# Shaping an antibody Fv against a helical face of P-II

A lone tyrosine, the only aromatic residue at this site, sits in a loop beside a surface otherwise built from helices, where acids, lysines, leucines and alanines lie close together. The surface belongs to nitrogen regulatory protein P-II from Spirochaetales, and the binder is an antibody Fv.

Target sequence: MKRMEIILNQSIEEDFSEACRLQSVGAHFTKIPSVQGNGFSGPKKGDGVWPQLNACFVIYCSDAECKKIAAIVNLLRKTYPKEGIACFVAPEDFNAV

Starting design: VH: DVQLQESGPSLVKPSQTLSLTCSVTGDSITNGAWSWIRKFPGNRLEYMGYVFSSGLKVYNPSLKSRISITRDTSKNQYYLDLNSVTTEDTATYYCANVQLDYWGQGTLVTVSA VL: DIVLTQSPATLSVTPGNSVSLSCRASQSIFKELHWYQQKSHESPRLLIKAASELMSGIPSRFSGSGSGTDFTLSINSVETEDFGMYFCQQDLELTYTFGGGTKLEIK

All structures here, and the direction of every change in binding, come from computation and have not been confirmed by measurement.

The prefixes H: and L: mark the binder's heavy and light chains, while target residues have no prefix. Numbering is sequential along each chain and follows no antibody scheme. Each candidate is made from, and compared with, the best design so far, called the template.

## Candidate 1

H:A33Y/H:F52Y/L:F30Q/L:L92D edits both chains. H:Ala33 rests on Leu22 and H:Phe52 on Ala19. L:Phe30 and L:Leu92 both lie against Ala64 and Lys67, and the phenylalanine also reaches Asp63.

Predicted affinity falls sharply, and the starting design remains the template. No reliable binding arrangement emerges, so there are no new contacts to read. Crowding at Leu22 or loss of nonpolar cover over Ala64 could contribute, but the four edits cannot be separated.

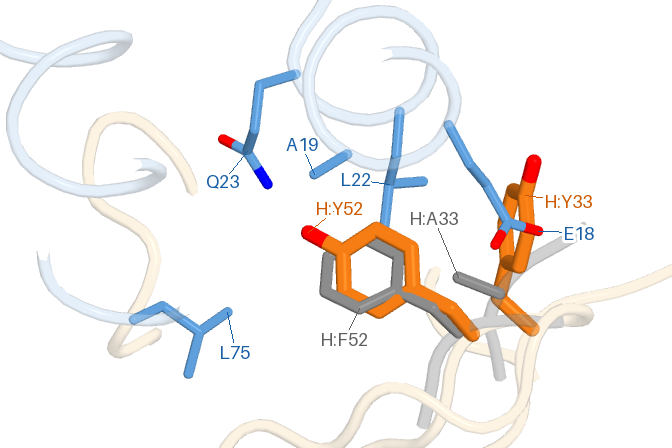
H:F52Y and H:A33Y beside Glu18, Ala19, Leu22, Gln23 and Leu75, with old side chains in gray, new ones in orange and target residues in blue. Dashes in these pictures mark polar contacts in a single prediction; some don't hold up in repeat predictions, and the text doesn't count them.

## Candidate 2

H:F52K replaces the CDR-H2 ring that lies on Ala19 with a flexible, positively charged chain.

This edit is predicted to destabilize the complex severely and is dropped. The model finds no convincing placement for the binder. Although the target has acids nearby, the immediate partner is an alanine methyl group, which probably favors a broad nonpolar face over a charge that needs water.

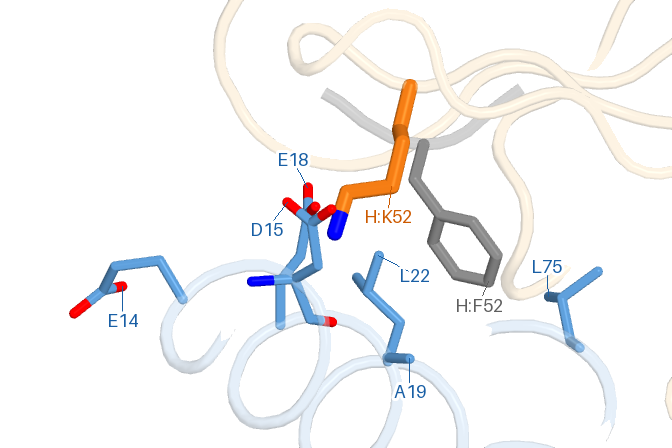
H:F52K, laid onto the template's pose, near Glu14, Asp15, Glu18, Ala19, Leu22 and Leu75.

## Candidate 3

In H:G32L/H:S53P/H:L56K/L:L92F, the first edit enlarges a glycine that grazes Glu18 and Leu22. H:Ser53 hydrogen-bonds to Glu18, H:Leu56 covers Leu75, Leu76 and Thr79, and L:Leu92 meets Ala64 and Lys67.

Predicted affinity is far lower, so the template stands. The arrangement of the complex is uncertain. Proline has neither a hydroxyl nor a backbone NH to offer Glu18, and lysine brings charge to a leucine patch. Both are plausible costs, though neither is isolated.

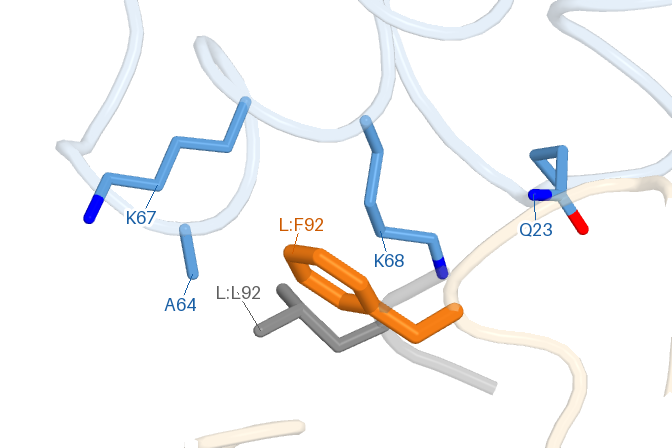
L:L92F with Gln23, Ala64, Lys67 and Lys68.

## Candidate 4

H:S54R lengthens a CDR-H2 serine that touches Asp15 and hydrogen-bonds to Glu18.

Predicted affinity rises, and H:Arg54 enters the template. The arginine lies along Glu14, Asp15 and Glu18 and forms a salt bridge with Asp15. The serine's side-chain hydrogen bond goes, but the backbone bond with Glu18 survives. Three acids on one helix plausibly reward a long side chain that offers both packing surface and opposite charge.

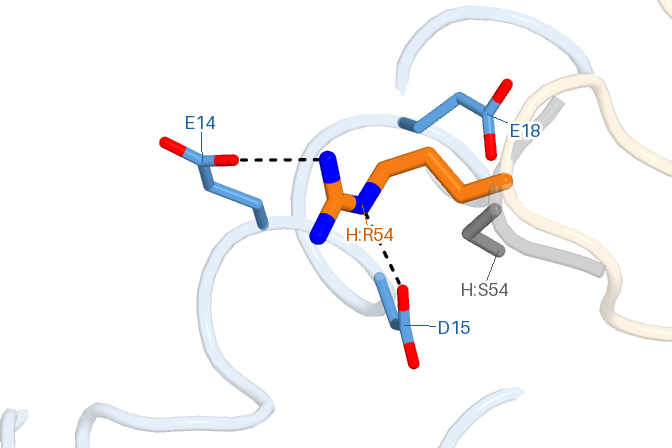
H:S54R beside Glu14, Asp15 and Glu18.

## Candidate 5

H:N31L makes a CDR-H1 position nonpolar. The asparagine only brushes Arg21 and Leu22.

The edit is predicted to be neutral and is not retained. Leucine makes the same glancing contacts. Extra hydrophobicity presumably earns little when it finds no surface to bury against.

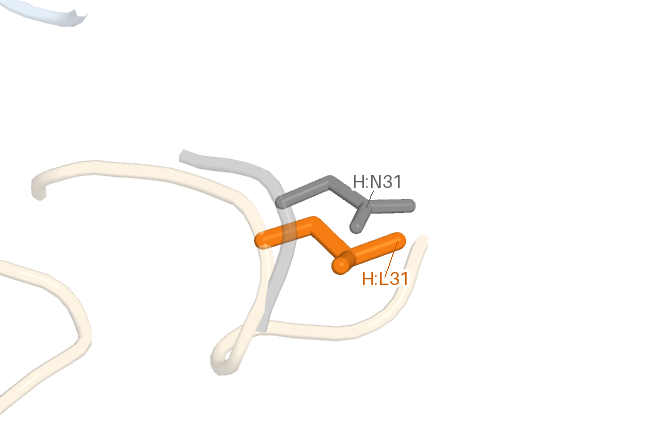
H:N31L, with no target residue close enough to be drawn.

## Candidate 6

H:V98L/L:F30Y makes two conservative changes. H:Val98, in CDR-H3, barely reaches Leu22 and Gln23, while L:Phe30, in CDR-L1, lies across Asp63, Ala64 and Lys67.

The pair is predicted to stabilize the complex, and both edits are carried forward. H:Leu98 now packs against Leu22, L:Tyr30 keeps the old ring's partners, and H:Asn31 gains a backbone hydrogen bond with Arg21. One extra carbon closing a hydrophobic gap is an attractive explanation, but the tyrosine may share the credit.

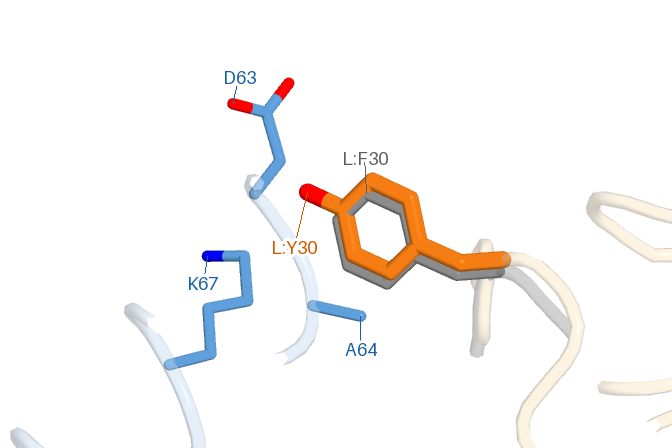
L:F30Y with Asp63, Ala64 and Lys67.

## Candidate 7

H:Q99K puts a charge in CDR-H3, where the glutamine hydrogen-bonds to the backbone of Leu22.

Predicted affinity is essentially unchanged, and the template keeps H:Gln99. The lysine bonds to Ser24 instead. Trading one hydrogen bond for another, with no salt bridge gained, appears to be an even exchange.

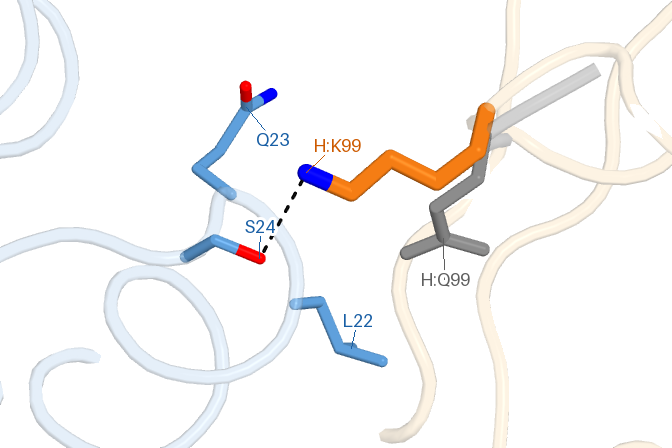
H:Q99K near Leu22, Gln23 and Ser24.

## Candidate 8

L:D91T/L:Y96G alters two polar contacts of CDR-L3: the salt bridge from L:Asp91 to Lys68 and the hydrogen bond from L:Tyr96 to Gln23.

The combination is predicted to be neutral, and neither edit is kept. Threonine scarcely reaches Lys68, and glycine makes no lasting contact. H:Phe52 also loses packing on Gln23 and Leu75, and H:Asn31 loses its bond, while H:Arg54 gains a backbone bond with Glu18. The contacts do not explain this tolerance, though polar pairs often gain little over their interactions with water.

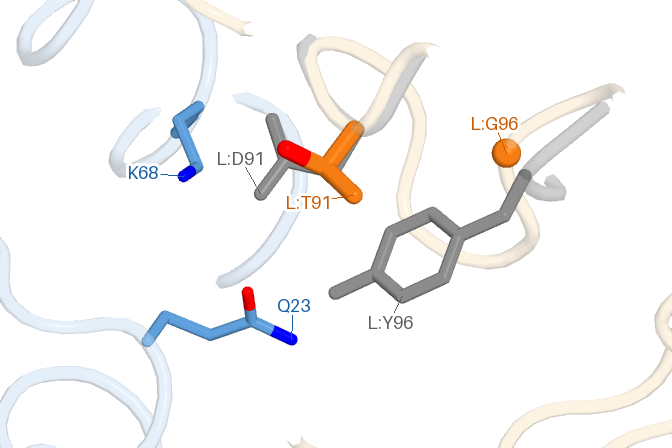
L:D91T and L:Y96G with Gln23 and Lys68.

## Candidate 9

H:Y50F/H:R54F installs two phenylalanines. H:Tyr50 lightly touches Gln23, and H:Arg54 spans the three acids, forming salt bridges with Glu14 and Asp15 in this template.

Predicted affinity holds about level, so the template is unchanged. H:Phe50 has no steady partner, while H:Phe54 lies on Asp15, Glu18 and Ala19. Some neighboring packing on Gln23 and Leu76 is lost. Ring packing may make up for the missing salt bridges, which suggests that position 54 supplies useful surface as well as charge.

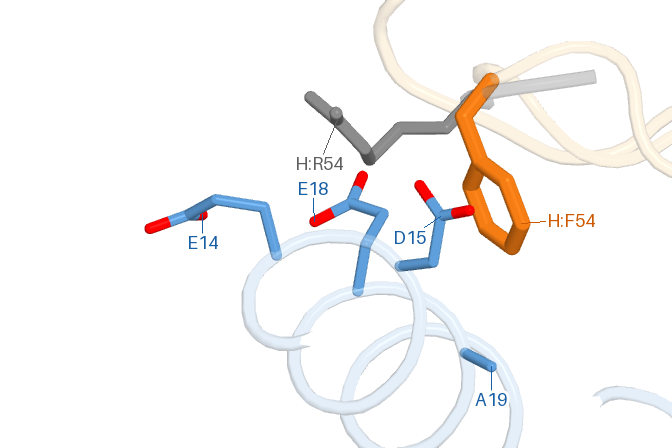
H:R54F beside Glu14, Asp15, Glu18 and Ala19.

## Candidate 10

H:R54P/L:Y30N shortens the arginine on the acidic helix and replaces the ring over Asp63, Ala64 and Lys67.

The pair is predicted to be strongly deleterious and is discarded. Proline makes no persistent target contact, and neighboring H:Ser53 loses its hydrogen bond to Glu18. L:Asn30 retains only Ala64. Both patches lose coverage, and proline may also distort CDR-H2.

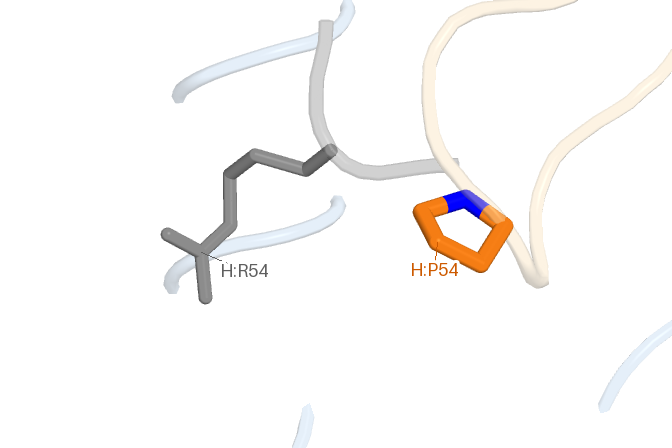
H:R54P, with the old binder laid onto the new pose and no target residue near enough to be drawn.

## Candidate 11

H:R54S/L:Y30D returns position 54 to serine, replacing the arginine on Glu14, Asp15 and Glu18. It also puts an acid where L:Tyr30 covers Asp63, Ala64 and Lys67.

Predicted affinity drops steeply, and the template stays. H:Ser54 offers only a backbone bond with Glu18. L:Asp30 touches Ala64 and makes no salt bridge with Lys67. Undoing candidate 4 probably explains part of the loss, and a short acid near Asp63 seems a poor substitute for a ring.

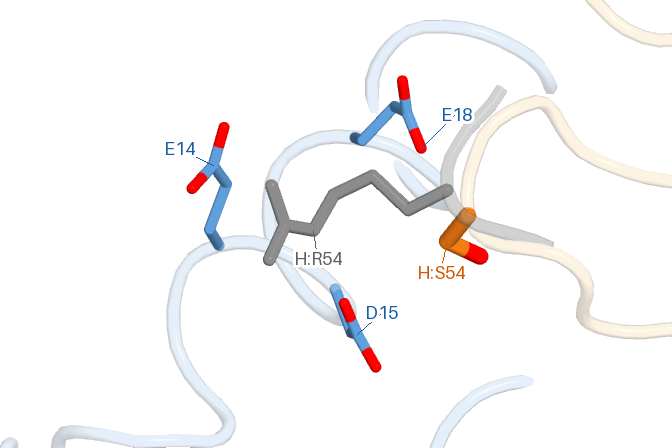
H:R54S with Glu14, Asp15 and Glu18.

## Candidate 12

H:L56K, on its own this time, changes the leucine lying on Leu75, Leu76 and Thr79.

The complex is predicted to be greatly destabilized, so H:Leu56 stays. The lysine forms a salt bridge with Asp15, packs on Thr79 and Tyr80, and hydrogen-bonds to Tyr80. However, it leaves both target leucines, and H:Phe52 loses Ala19 and Gln23. New polar contacts apparently cannot repay the lost hydrophobic packing.

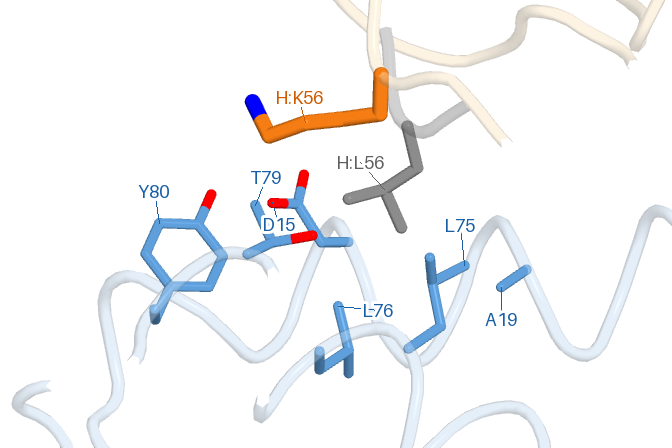
H:L56K among Asp15, Ala19, Leu75, Leu76, Thr79 and Tyr80.

## Candidate 13

H:G32A/H:R54Y/H:L56I/L:L94M changes a glycine skimming Leu22, the arginine on the acids, the leucine on Leu75, Leu76 and Thr79, and a CDR-L3 leucine on Ala71 and Leu75.

Predicted affinity is much lower, and none of the edits is adopted. H:Ala32 still hardly touches, and L:Met94 adds Ile72. H:Tyr54 hydrogen-bonds to Glu14 but has no salt bridges, and L:Tyr96 loses its bond to Gln23. H:Ile56 touches Asp15 and Leu75, giving up Leu76 and Thr79. Isoleucine branches nearer the backbone and may fit this patch poorly, although the blame cannot be assigned.

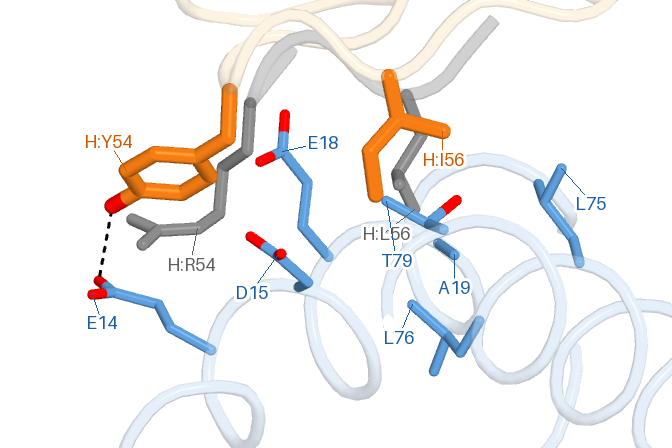
H:L56I and H:R54Y with Glu14, Asp15, Glu18, Ala19, Leu75, Leu76 and Thr79.

## Candidate 14

H:G32D/H:F52Y/L:D91S/L:L92F involves both chains. H:Gly32 grazes Leu22, and H:Phe52 packs on Ala19, Leu22, Gln23 and Leu75. L:Asp91 pairs with Lys68, and L:Leu92 lies on Ala64 and Lys67.

The set is predicted to be beneficial, and all four edits join the template. H:Tyr52 packs on Glu18, Ala19 and Leu22 and hydrogen-bonds to Gln23. L:Phe92 extends the packing to Lys68, with which L:Ser91 makes a backbone hydrogen bond. L:Tyr30 trades packing on Asp63 and Lys67 for a hydrogen bond to Lys67, while H:Asp32 remains marginal.

The two new rings plausibly help, though neither is tested alone. They also appear in candidates 1 and 3, a reminder that a group's outcome is no verdict on each member.

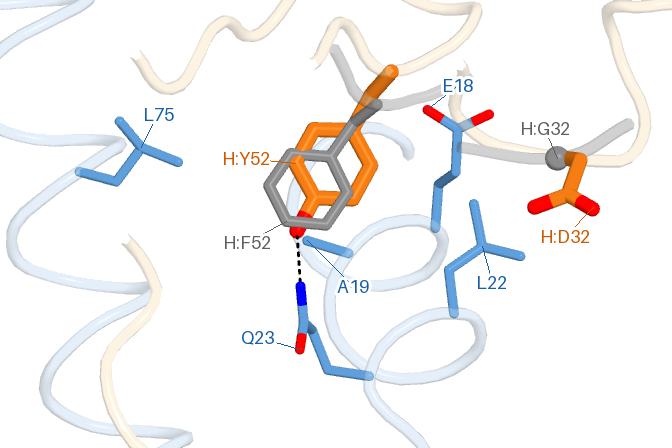
H:F52Y and H:G32D near Glu18, Ala19, Leu22, Gln23 and Leu75.

## Candidate 15

H:Y52S/H:L56V shrinks two CDR-H2 residues. The tyrosine covers Glu18, Ala19 and Leu22 and bonds to Gln23. The leucine now touches Asp15 as well as Leu75, Leu76 and Thr79.

Predicted affinity falls a long way, and the template is retained. The binder has no dependable modelled position. Serine keeps a hydroxyl without the ring that positions it, and valine is shorter than leucine, so the pair probably leaves the interface underfilled.

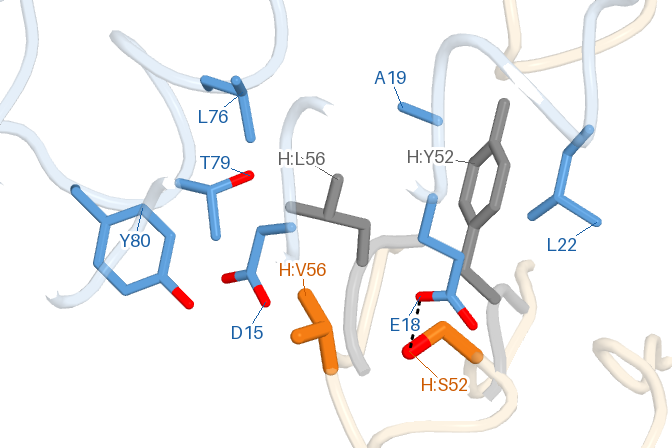
H:L56V and H:Y52S with Asp15, Glu18, Ala19, Leu22, Leu76, Thr79 and Tyr80.

## Candidate 16

H:D32P/H:Y52L/H:L56I/L:Y96M replaces the aspartate at the fringe of Leu22, two tyrosines bonded to Gln23, and the leucine over Leu75, Leu76 and Thr79.

These edits are predicted to be highly deleterious and are set aside. H:Pro32 has no steady contact, H:Leu52 keeps only Ala19 and Leu22, and L:Met96 just brushes Gln23. H:Ile56 again misses Leu76 and Thr79. Since candidate 8 tolerates losing L:Tyr96, the heavy-chain edits are the likelier cause.

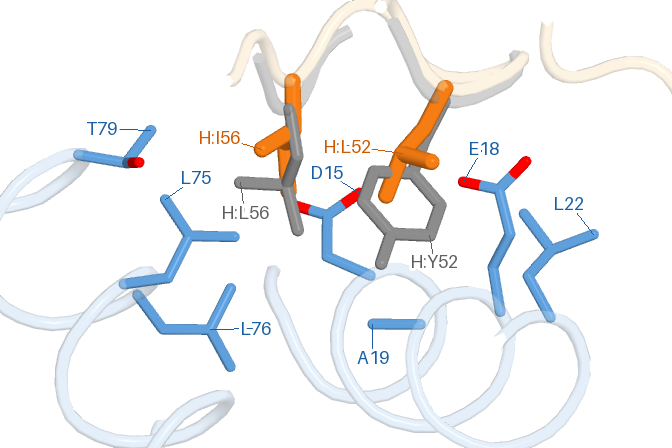
H:L56I and H:Y52L among Asp15, Glu18, Ala19, Leu22, Leu75, Leu76 and Thr79.

## Candidate 17

In H:A33E/H:Y50N/H:R54K/L:Y30W, the alanine lightly touches Leu22, and H:Tyr50 now hydrogen-bonds to Gln23. H:Arg54 lies along the three acids, while L:Tyr30 rests on Ala64 and bonds to Lys67.

Predicted affinity is drastically lower, leaving the template in place. No trustworthy arrangement is found, so any explanation is tentative. Glutamate may put unwelcome bulk and charge beside Leu22. Candidate 1 also enlarges H:Ala33, but likewise among other edits.

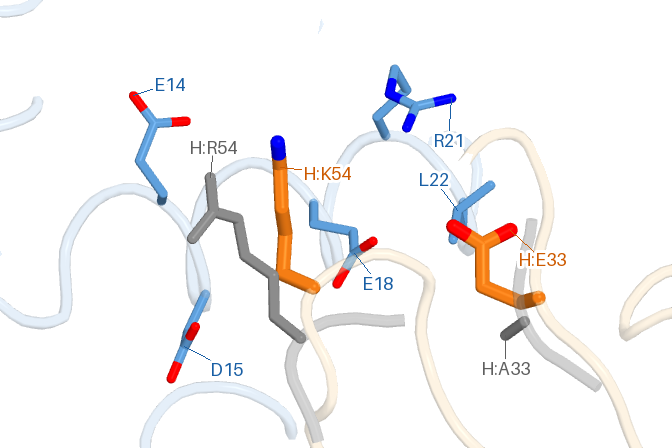
H:R54K and H:A33E, laid onto the template's pose, near Glu14, Asp15, Glu18, Arg21 and Leu22.

## Candidate 18

H:Y50L/H:L56N replaces a tyrosine bonded to Gln23 and the leucine that contacts Asp15, Leu75, Leu76 and Thr79.

The pair is predicted to destabilize the complex heavily and is not kept. H:Leu50 finds no steady partner. H:Asn56 hydrogen-bonds to Asp15 and Thr79 but leaves the leucines, and across the interface L:Leu94 loses Gln23 and Ala71. As in candidate 12, polar bonds seem a poor exchange for nonpolar packing, though position 50 may contribute.

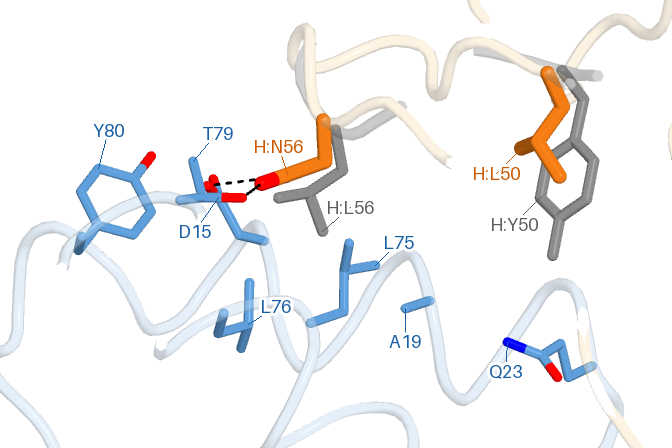
H:L56N and H:Y50L with Asp15, Ala19, Gln23, Leu75, Leu76, Thr79 and Tyr80.

## What this target wants from a binder

The best design is candidate 14, which carries H:G32D/H:F52Y/H:S54R/H:V98L/L:F30Y/L:D91S/L:L92F. Its predicted affinity is far higher than that of the starting design, and its interface is modelled with confidence.

Final design: VH: DVQLQESGPSLVKPSQTLSLTCSVTGDSITNDAWSWIRKFPGNRLEYMGYVYSRGLKVYNPSLKSRISITRDTSKNQYYLDLNSVTTEDTATYYCANLQLDYWGQGTLVTVSA VL: DIVLTQSPATLSVTPGNSVSLSCRASQSIYKELHWYQQKSHESPRLLIKAASELMSGIPSRFSGSGSGTDFTLSINSVETEDFGMYFCQQSFELTYTFGGGTKLEIK

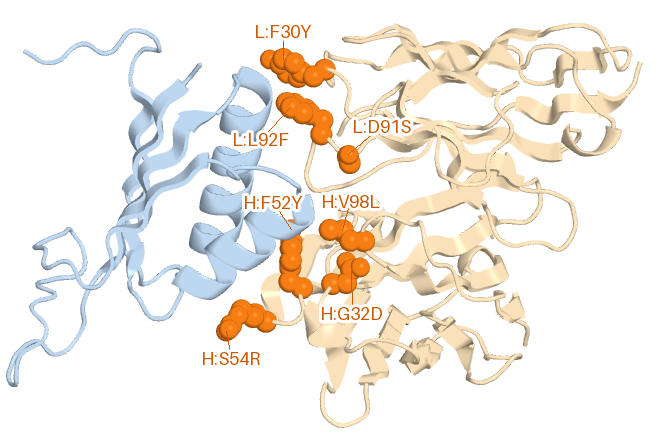
The whole final complex, with the target in pale blue, the binder in pale orange and side chains that differ from the start as orange spheres.

The predictions favor an interface built around CDR-H2. Position H:56 prefers leucine against Leu75, Leu76 and Thr79, and H:52 an aromatic ring over Ala19 and Leu22. At H:54, a large side chain suits Glu14, Asp15 and Glu18. Arginine is the best supported choice, although it packs there without a salt bridge in the final model, and phenylalanine appears tolerated. H:Ser53 adds a hydrogen bond to Glu18, and H:Leu98 adds cover for Leu22.

On the light chain, the predictions favor rings at L:30 and L:92 over Ala64, Lys67 and Lys68. L:Leu94 lies on Ala71, Ile72 and Leu75, and L:Glu32 supplies a salt bridge to Lys68. Three tyrosines hydrogen-bond to Gln23, but those at H:50 and L:96 seem replaceable in some settings, as do the residues at H:31, H:99 and L:91.

The clearest things to avoid are lysines at H:52 and H:56, each predicted to be very costly alone. Evidence from combined edits also argues against other replacements for H:Leu56, nonaromatic residues at H:52, proline at H:53 or H:54, bulk at H:33 and small polar residues at L:30. Above all, the predictions favor keeping the target's nonpolar patches covered, with polar contacts added only where that packing survives.